# Fitting a nanobody to a helical face of a bacterial PIN domain protein

The site on this bacterial PIN domain-containing protein poses a problem of mixed chemistry. Its helices and a short loop expose leucine, valine and alanine right beside carboxylates, histidines and arginines. A binder has to cover the nonpolar surface while compensating the polar groups for any water it displaces.

The target sequence is: MRILFDTNVLLDALLARAPHQHNAVRLLDAVETGRLEGCLAATTLTTLAYFLERAYGPAQTRDDLAHLLRRFEVLPVTRQTIEAALGAGWKDFEDAVLHEAARLADADSLVTRNAPDFRAATLSVYTPAELLAALA

The starting binder, a 120-residue nanobody, is: QVQLQESGGGLVQPGGSLRLSCAASGLTDSIYFSSWYRQAPGKERELVATTSGDGTLIQYADSVKGRFTISRDNAKNTVSLQMNSLKPEDTAVYYCNLILWFSPEGLEYWGQGTQVTVSS

This is the structural model for those sequences.
Amino acid sequence: MRILFDTNVLLDALLARAPHQHNAVRLLDAVETGRLEGCLAATTLTTLAYFLERAYGPAQTRDDLAHLLRRFEVLPVTRQTIEAALGAGWKDFEDAVLHEAARLADADSLVTRNAPDFRAATLSVYTPAELLAALA
Amino acid sequence: QVQLQESGGGLVQPGGSLRLSCAASGLTDSIYFSSWYRQAPGKERELVATTSGDGTLIQYADSVKGRFTISRDNAKNTVSLQMNSLKPEDTAVYYCNLILWFSPEGLEYWGQGTQVTVSS
Repeated sequence: MRILFDTNVLLDALLARAPHQHNAVRLLDAVETGRLEGCLAATTLTTLAYFLERAYGPAQTRDDLAHLLRRFEVLPVTRQTIEAALGAGWKDFEDAVLHEAARLADADSLVTRNAPDFRAATLSVYTPAELLAALA
Repeated sequence: QVQLQESGGGLVQPGGSLRLSCAASGLTDSIYFSSWYRQAPGKERELVATTSGDGTLIQYADSVKGRFTISRDNAKNTVSLQMNSLKPEDTAVYYCNLILWFSPEGLEYWGQGTQVTVSS
């Protein structure tokens, strides 16, 4: 099952963002051990770099991003992705881009801690807790 | 194989102090986070404190801020929790948790727990 990770789930895990960190880390563990096929949009990497550099500096950020590349499939964000996201008319453009990147790459689902932000999604949407329960 | 050994639990009067320690062995990679969790009878396990491997990111549960201090000794691969001004509500089994940078066996590891009892 190929799951697109919302950027905030990755930030929750990597920046220890309570109360969400624990479930986010358990999902990363599932990707690490092969229980999930994790996907992330190419634009997620640049957002992660911004926040991780502010928290940890560039050296650890580079190591974190390299690790993610070894475990996650990186989904392209192309002109087609952006045009589809603009045409979808979502309130949050970044969320629309994530959704359209996942849809165009034929991912099965998305995971986000803010399912209402994805109410217009055409893919299945899980919270971290729901996805962990489905893996059990 | 990664193993965690907790120590330092026990019985203490309200207002007292305890220091918990967690020694890690079998590490093949750097520790990304070290954390303490606790579980009181009939309650869910909750985060108490977290520190990053280099100590630059530290977080505490609101209920323990100002009373508990998490610290690391990287040379000994040990994380400690200094617990001051203990209250009966702090009574729980305390668990050490490690998140590793990379591990073929998985990222997350737990200790077996150590009991802390605060009673008047």

Structures and binding changes alike are computed rather than measured, and reflect how a prediction model judges each variant's interface. Numbering runs sequentially along each chain, without an antibody scheme. Every round is built on and compared with the parent sequence, the best design up to that point.

## 1. Y32R

With Y32R in CDR1, the predicted affinity of the binder for the target rises. The original Tyr32 lies against target Leu14 and Asp64, hydrogen bonding to the Leu14 backbone and to Asp64. Arg32 instead runs along target Tyr56 and Gln60 and forms a salt bridge with Asp64. The reach and flat shape of its guanidinium group plausibly suit this carboxylate and its surroundings. Y32R enters the parent sequence.

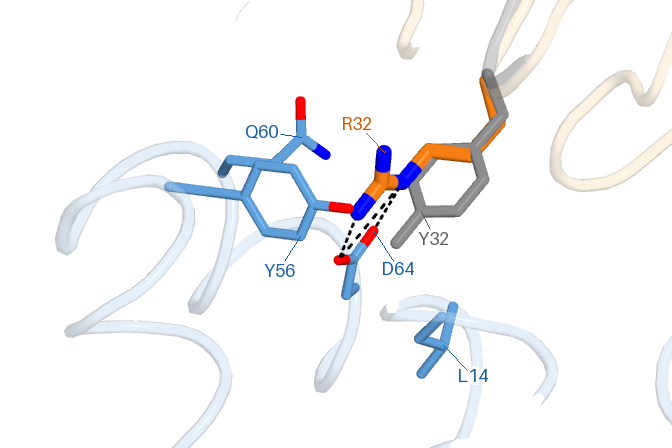
Y32R near target Leu14, Tyr56, Gln60 and Asp64, with the old side chain gray, the new one orange and the target residues blue. Dashes in these pictures mark polar contacts in a single prediction; only those that persist from model to model count as bonds in the text.

## 2. F102N, S103R and G106R

This round tries F102N, S103R and G106R in CDR3; binding holds about steady, per the model. Binder position 102 trades ring contacts with target His67 and Arg71 for a hydrogen bond to Arg70. Position 103 loses its backbone hydrogen bond to target Glu32, and both new arginines only skim the acidic patch there. Neither forms a salt bridge, which may be why the added charge brings no net gain. The parent sequence stands.

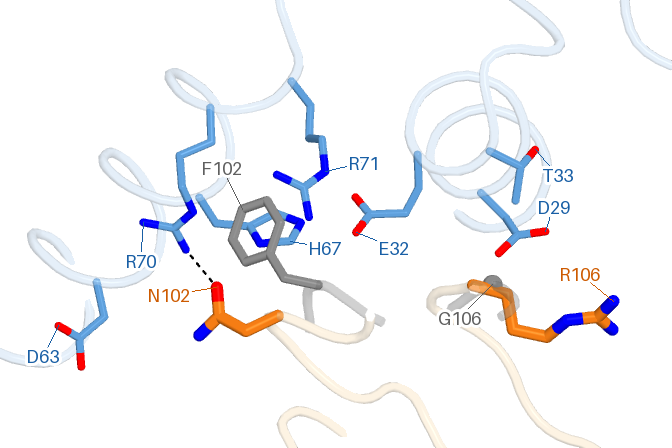
F102N and G106R, with target Asp29, Glu32, Thr33, His67, Arg70 and Arg71.

## 3. F102K

As for F102K alone, predicted binding stays roughly put. The binder's lysine keeps contact with target His67, leaves Arg71 and makes a salt bridge to Asp63. It also sits close to the positive charge of target Arg70, and the backbone bond from binder Ser103 to target Glu32 disappears. The gains and costs may simply cancel, and the substitution is not kept.

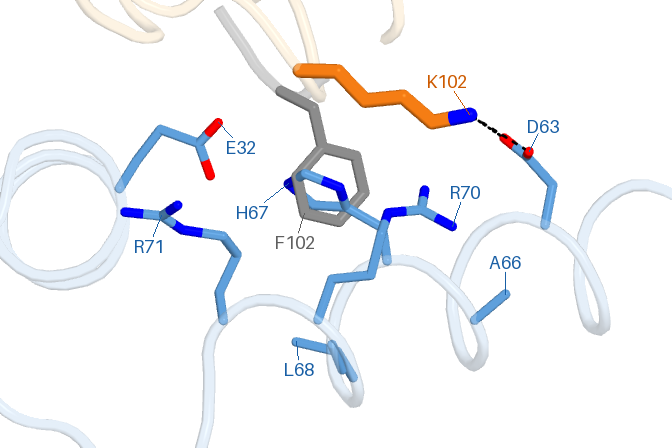
F102K among target Asp63, His67, Arg70 and Arg71.

## 4. F33L

With F33L in CDR1, modelled affinity falls. Binder Phe33 rests on target Leu14 and Ala16, where a helix gives way to a loop, whereas leucine only grazes Ala13, Ala16 and Gln21. Hydrogen bonds to target Glu32 and His22 also go, although other contacts appear. I infer that a branched hydrophobic side chain covers this spot less well than a flat ring. Phe33 stays.

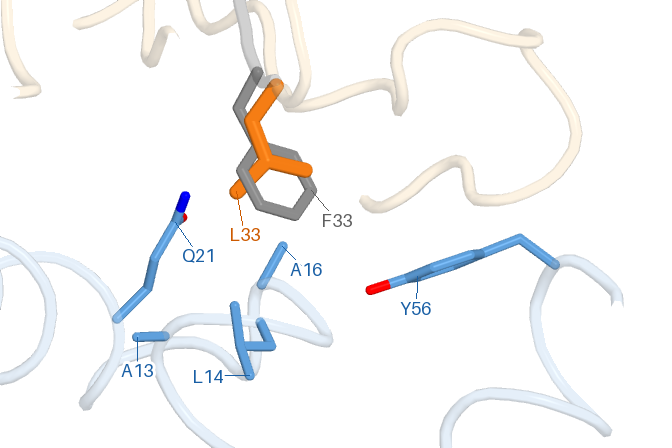
F33L beside target Ala13, Leu14, Ala16 and Gln21.

## 5. T50S, F102W and S103L

Next come T50S in CDR2 and F102W and S103L in CDR3; computed binding drops. Binder Trp102 spreads over target Leu14, Leu28, His67 and Leu68 and hydrogen bonds to Asp64. Meanwhile binder Trp101 loses its own bond to Asp64 and its packing against His67, so the indoles may be competing. Binder Leu103 lacks the backbone bond to target Glu32, and position 50 loses its faint contacts. No single substitution can be blamed, and none is kept.

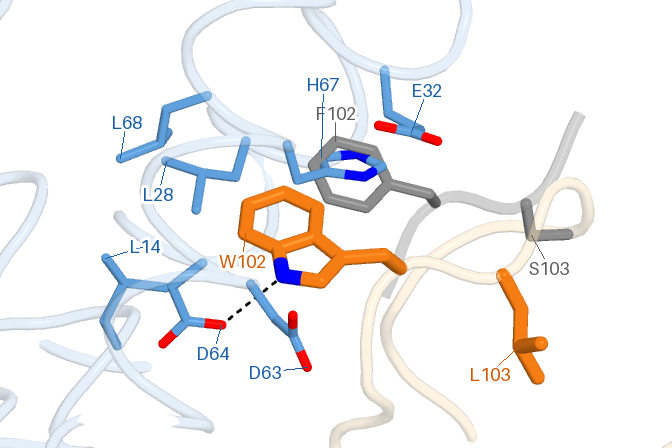
F102W and S103L, with target Leu14, Leu28, Glu32, Asp64, His67 and Leu68.

## 6. F33N, G106R and L107G

For F33N, G106R and L107G together, predicted binding goes down sharply. The model cannot place this variant reliably, so there are no new contacts to read. In the parent sequence, Phe33 covers target Leu14 and Ala16, while CDR3's Leu107 lies across target Leu28, Asp29 and Glu32. Removing both hydrophobic side chains is a likely cause, though the round cannot separate the substitutions. All are dropped.

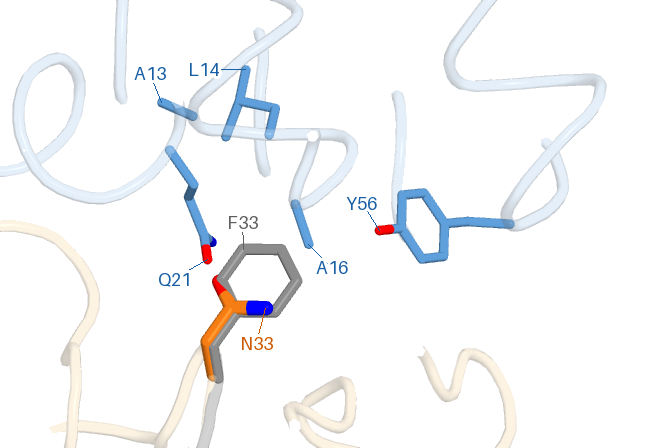
F33N laid onto the parent's pose, near target Ala13, Leu14, Ala16 and Gln21.

## 7. S52D, F102I and G106L

With S52D, F102I and G106L, the expected affinity falls. Binder Asp52 in CDR2 merely brushes target Tyr56, as serine does, and binder Leu106 is equally peripheral at target Thr33. Isoleucine at 102 replaces the ring's packing against target His67 and Arg71 with glancing contacts, and the binder's Ser103 loses its bond to target Glu32. A looser CDR3 could account for the result. The parent sequence is unchanged.

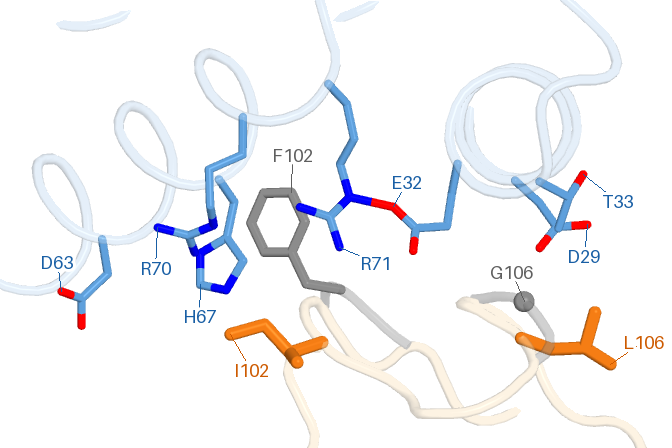
F102I and G106L near target Asp29, Thr33, His67, Arg70 and Arg71.

## 8. Q59N, I99V and W101Q

This round combines Q59N in CDR2 with I99V and W101Q in CDR3; binding rises, per the model. Position 59 lets go of target Ala16, while the shorter Val99 still meets target Val25. The large Trp101, which contacts target Leu14, Leu28, Asp64 and His67, becomes a glutamine that only just reaches Gln60 and Asp64.

The rest of the interface adjusts. Binder Arg32 shifts from target Tyr56 and Gln60 onto Leu14, which binder Phe33 leaves. Target Gln21 gains a hydrogen bond from binder Ser35 and contact with binder Leu47. Less bulk may let the nanobody seat better, but the credit belongs to the set, and all three substitutions are carried forward.

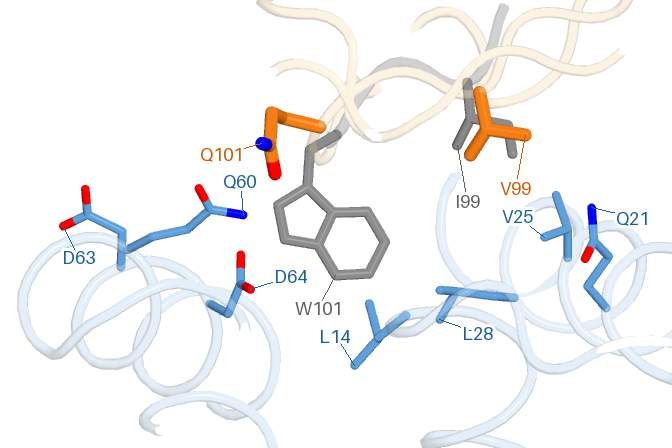
W101Q and I99V, with target Leu14, Val25, Leu28, Gln60 and Asp64.

## 9. F33Y, G106S and L107P

For F33Y, G106S and L107P, modelled binding goes down. Binder Tyr33 keeps contact with target Ala16 and adds a hydrogen bond to the Ala13 backbone, while position 106 remains marginal. Binder Pro107 moves from target Leu28 and Glu32 toward Val25 and Arg26, and the backbone hydrogen bond to Asp29 is lost, as expected of a residue without an amide hydrogen. Contacts with target Gln21 also go. I suspect the proline, though it is not tested alone. The set is discarded.

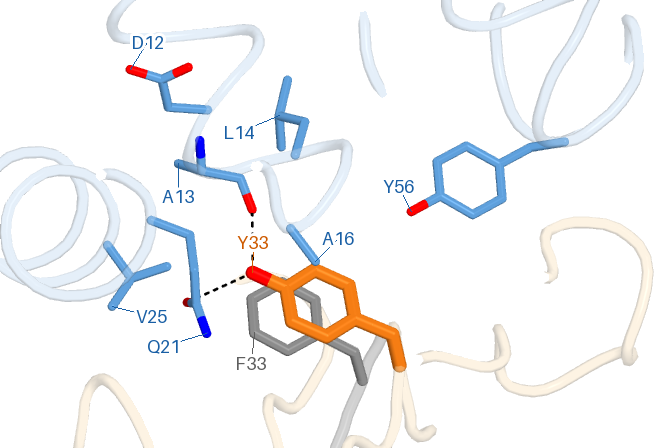
F33Y near target Ala13, Ala16, Gln21 and Val25.

## 10. F102K

With F102K, now in the Gln101 background, predicted affinity rises. Here binder Phe102 reaches target Leu14, Leu28, Glu32, Asp64, His67 and Leu68, whereas lysine retains only His67, so the contacts do not explain the gain. The same substitution is neutral in round 3, which suggests that its value depends on the changes made in round 8. Lys102 joins the parent sequence.

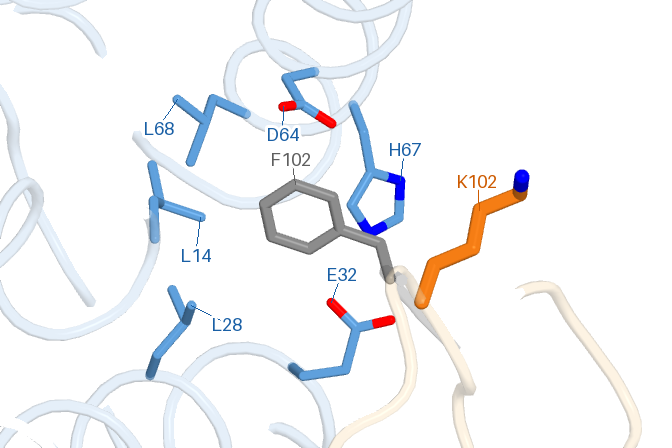
F102K among target Leu14, Leu28, Glu32, Asp64, His67 and Leu68.

## 11. P104Y

The next substitution is P104Y in CDR3; computed binding drops steeply. Both proline and tyrosine make only light contact with target Glu32 and Thr33, and the proline also grazes Arg71. Such small differences do not account for the loss. Proline restricts the backbone and may hold this loop in a useful shape, so the effect could be indirect. Pro104 stays.

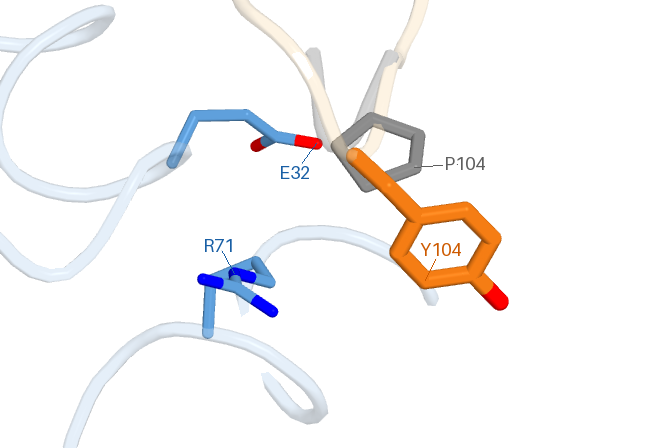
P104Y beside target Glu32 and Arg71.

## 12. F33L

Returning to F33L in the current parent sequence, predicted binding goes down a long way. Binder Phe33 now spans target Ala16 and Val25, but leucine reaches only Ala16. The hydrogen bond from binder Glu108 to target His22 is lost too. As in round 4, leucine seems a poor stand-in for the ring, and it is not kept.

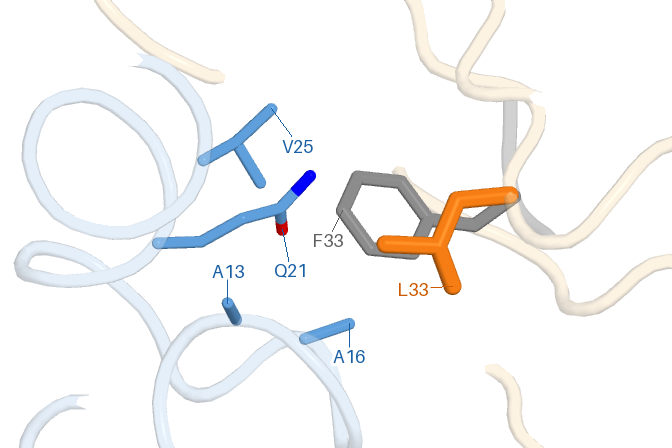
F33L with target Ala13, Ala16, Gln21 and Val25.

## 13. F33I

With F33I, modelled affinity falls sharply, and no dependable binding arrangement emerges. Isoleucine is strongly hydrophobic, but it is shorter than phenylalanine and branches next to the backbone. It presumably cannot bridge target Ala16 and Val25, although there is no trustworthy structure to confirm that. The binder keeps Phe33.

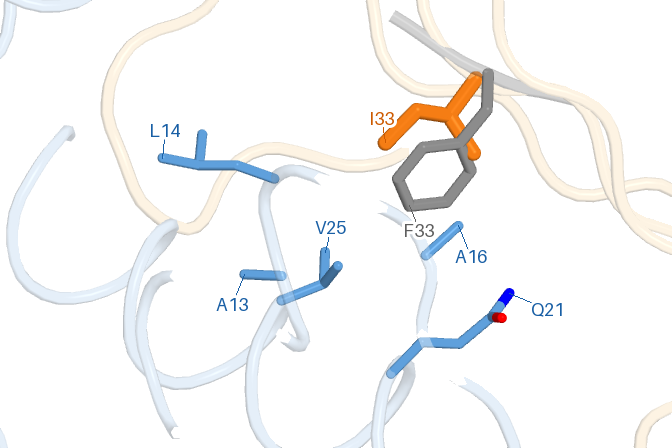
F33I laid onto the parent's pose, near target Ala13, Ala16, Gln21 and Val25.

## 14. N59P, K102I and S103T

This round tries N59P, K102I and S103T; binding drops heavily, per the model. Binder Pro59 stays at the fringe of target Ala16. Binder Ile102 actually adds contact with target Glu32 and a backbone hydrogen bond to His67, while position 103 loses its backbone bond to Glu32. Adjacent beta-branched residues might distort CDR3, or proline might strain CDR2, but the contacts do not settle it. The parent sequence stands.

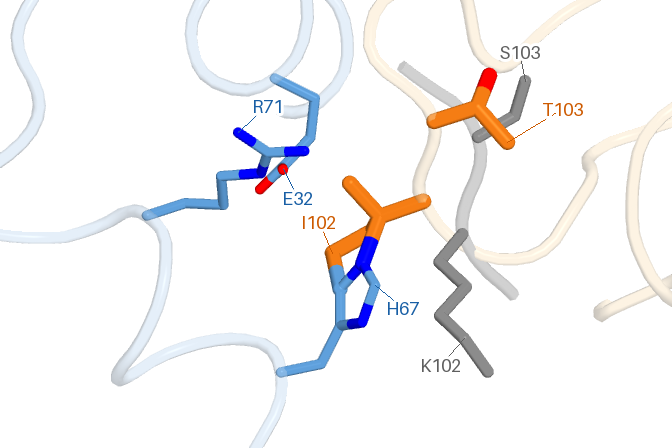
K102I and S103T near target Glu32, His67 and Arg71.

## 15. F33Y

As for F33Y on its own, predicted binding stays about level. The binder's tyrosine gives up target Val25 but lies against Ala13 and Ala16 and hydrogen bonds to the Ala13 backbone. Set beside leucine and isoleucine, this suggests that an aromatic ring matters more than the Val25 contact itself. It also points toward the CDR3 substitutions as the trouble in round 9, albeit in a slightly different background. Phe33 is retained.

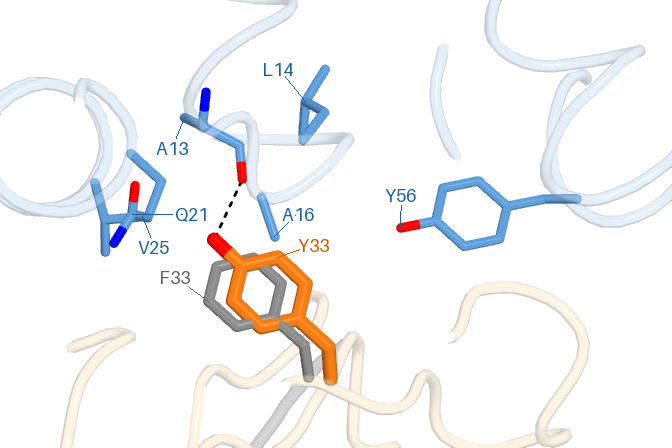
F33Y beside target Ala13, Leu14, Ala16 and Val25.

## 16. L107A

With L107A, the expected affinity falls greatly, and the model no longer settles on a placement. Binder Leu107 lies over target Leu28, Asp29 and Glu32, with its backbone hydrogen bonded to Asp29. Alanine could in principle make the same backbone bond, so the loss implicates leucine's nonpolar bulk, which probably anchors CDR3 on this helix. Leu107 stays.

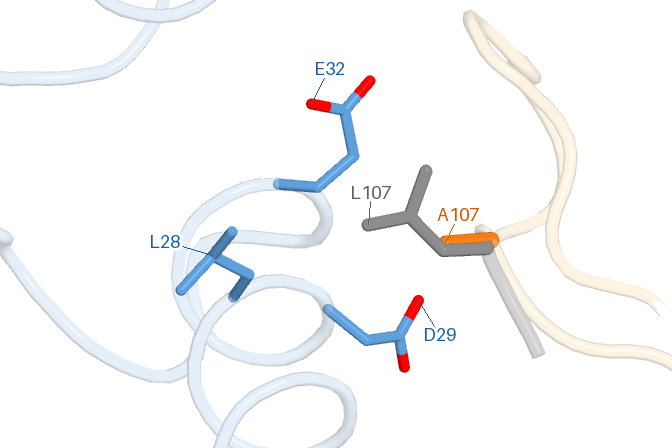
L107A with target Leu28, Asp29 and Glu32.

## 17. R32S

Next is R32S; computed binding drops steeply, and the binder's position becomes uncertain. In the parent sequence, Arg32 leans on target Leu14 and pairs with Asp64. Serine is uncharged and probably too short to do either job. The substitution is not kept.

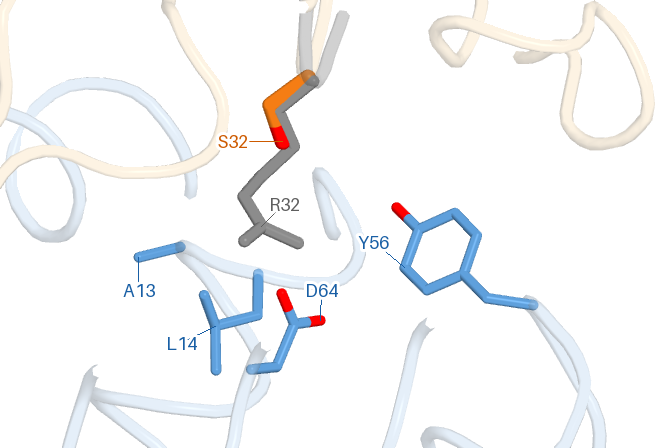
R32S laid onto the parent's pose, near target Ala13, Leu14, Tyr56 and Asp64.

## 18. R32K

For R32K, predicted binding goes down sharply. Binder Lys32 preserves both the contact with target Leu14 and the salt bridge to Asp64, and even adds a hydrogen bond to Tyr56, so the local contacts do not explain the loss. Among the shifts farther away, binder Leu107 stops packing against target Asp29 and binder Glu108 loses its bond to target His22. Charge alone appears insufficient, and arginine's geometry may help set the whole pose. Arg32 stays.

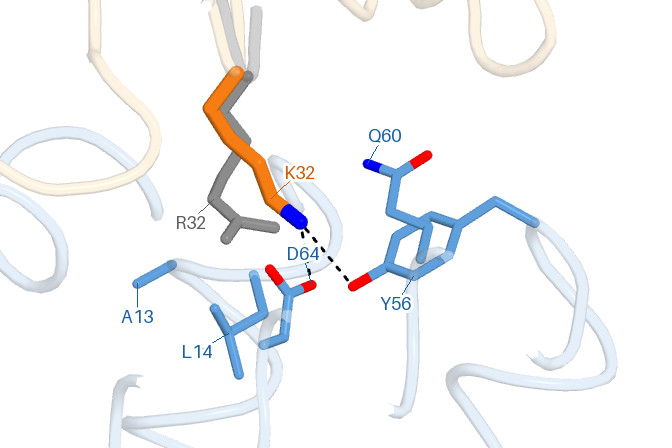
R32K among target Leu14, Tyr56, Gln60 and Asp64.

## What this target wants from a binder

The best design carries Y32R, Q59N, I99V, W101Q and F102K. It is predicted to bind far better than the starting nanobody, with a confidently modelled interface.

Its sequence is: QVQLQESGGGLVQPGGSLRLSCAASGLTDSIRFSSWYRQAPGKERELVATTSGDGTLINYADSVKGRFTISRDNAKNTVSLQMNSLKPEDTAVYYCNLVLQKSPEGLEYWGQGTQVTVSS

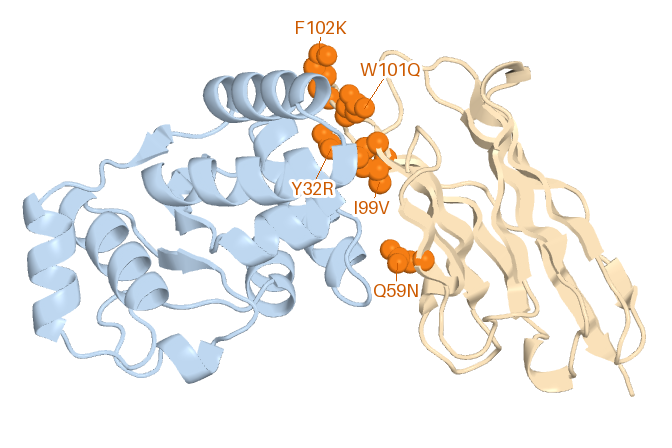
The whole final complex, with the target pale blue, the binder pale orange and the side chains that differ from the start as orange spheres.

The predictions favor a binder anchored at positions 32, 33 and 107. They call for arginine at 32 against target Leu14 and Asp64, an aromatic ring at 33 over target Ala16, and leucine at 107 across target Leu28, Asp29 and Glu32. They also strongly prefer proline to tyrosine at 104, perhaps for loop shape.

Around these anchors, binder Leu57 covers target Leu15 and Tyr56, and binder Val99 meets target Val25. The binder's Thr50, Ser103 backbone and Glu108 hydrogen bond to target Gln21, Glu32 and His22 respectively, and framework Trp110 lies against that histidine, though none of these is tested alone. Facing target Gln60 and His67, the model favors flexible, polar Gln101 and Lys102 over the original aromatic pair, in the company of binder Asn59 and Val99.

The predictions argue against serine or lysine at 32, aliphatic side chains at 33 and a shortened side chain at 107. They also caution against choosing a residue simply for making more contacts, or assuming that a substitution behaves the same way once its neighbours have changed.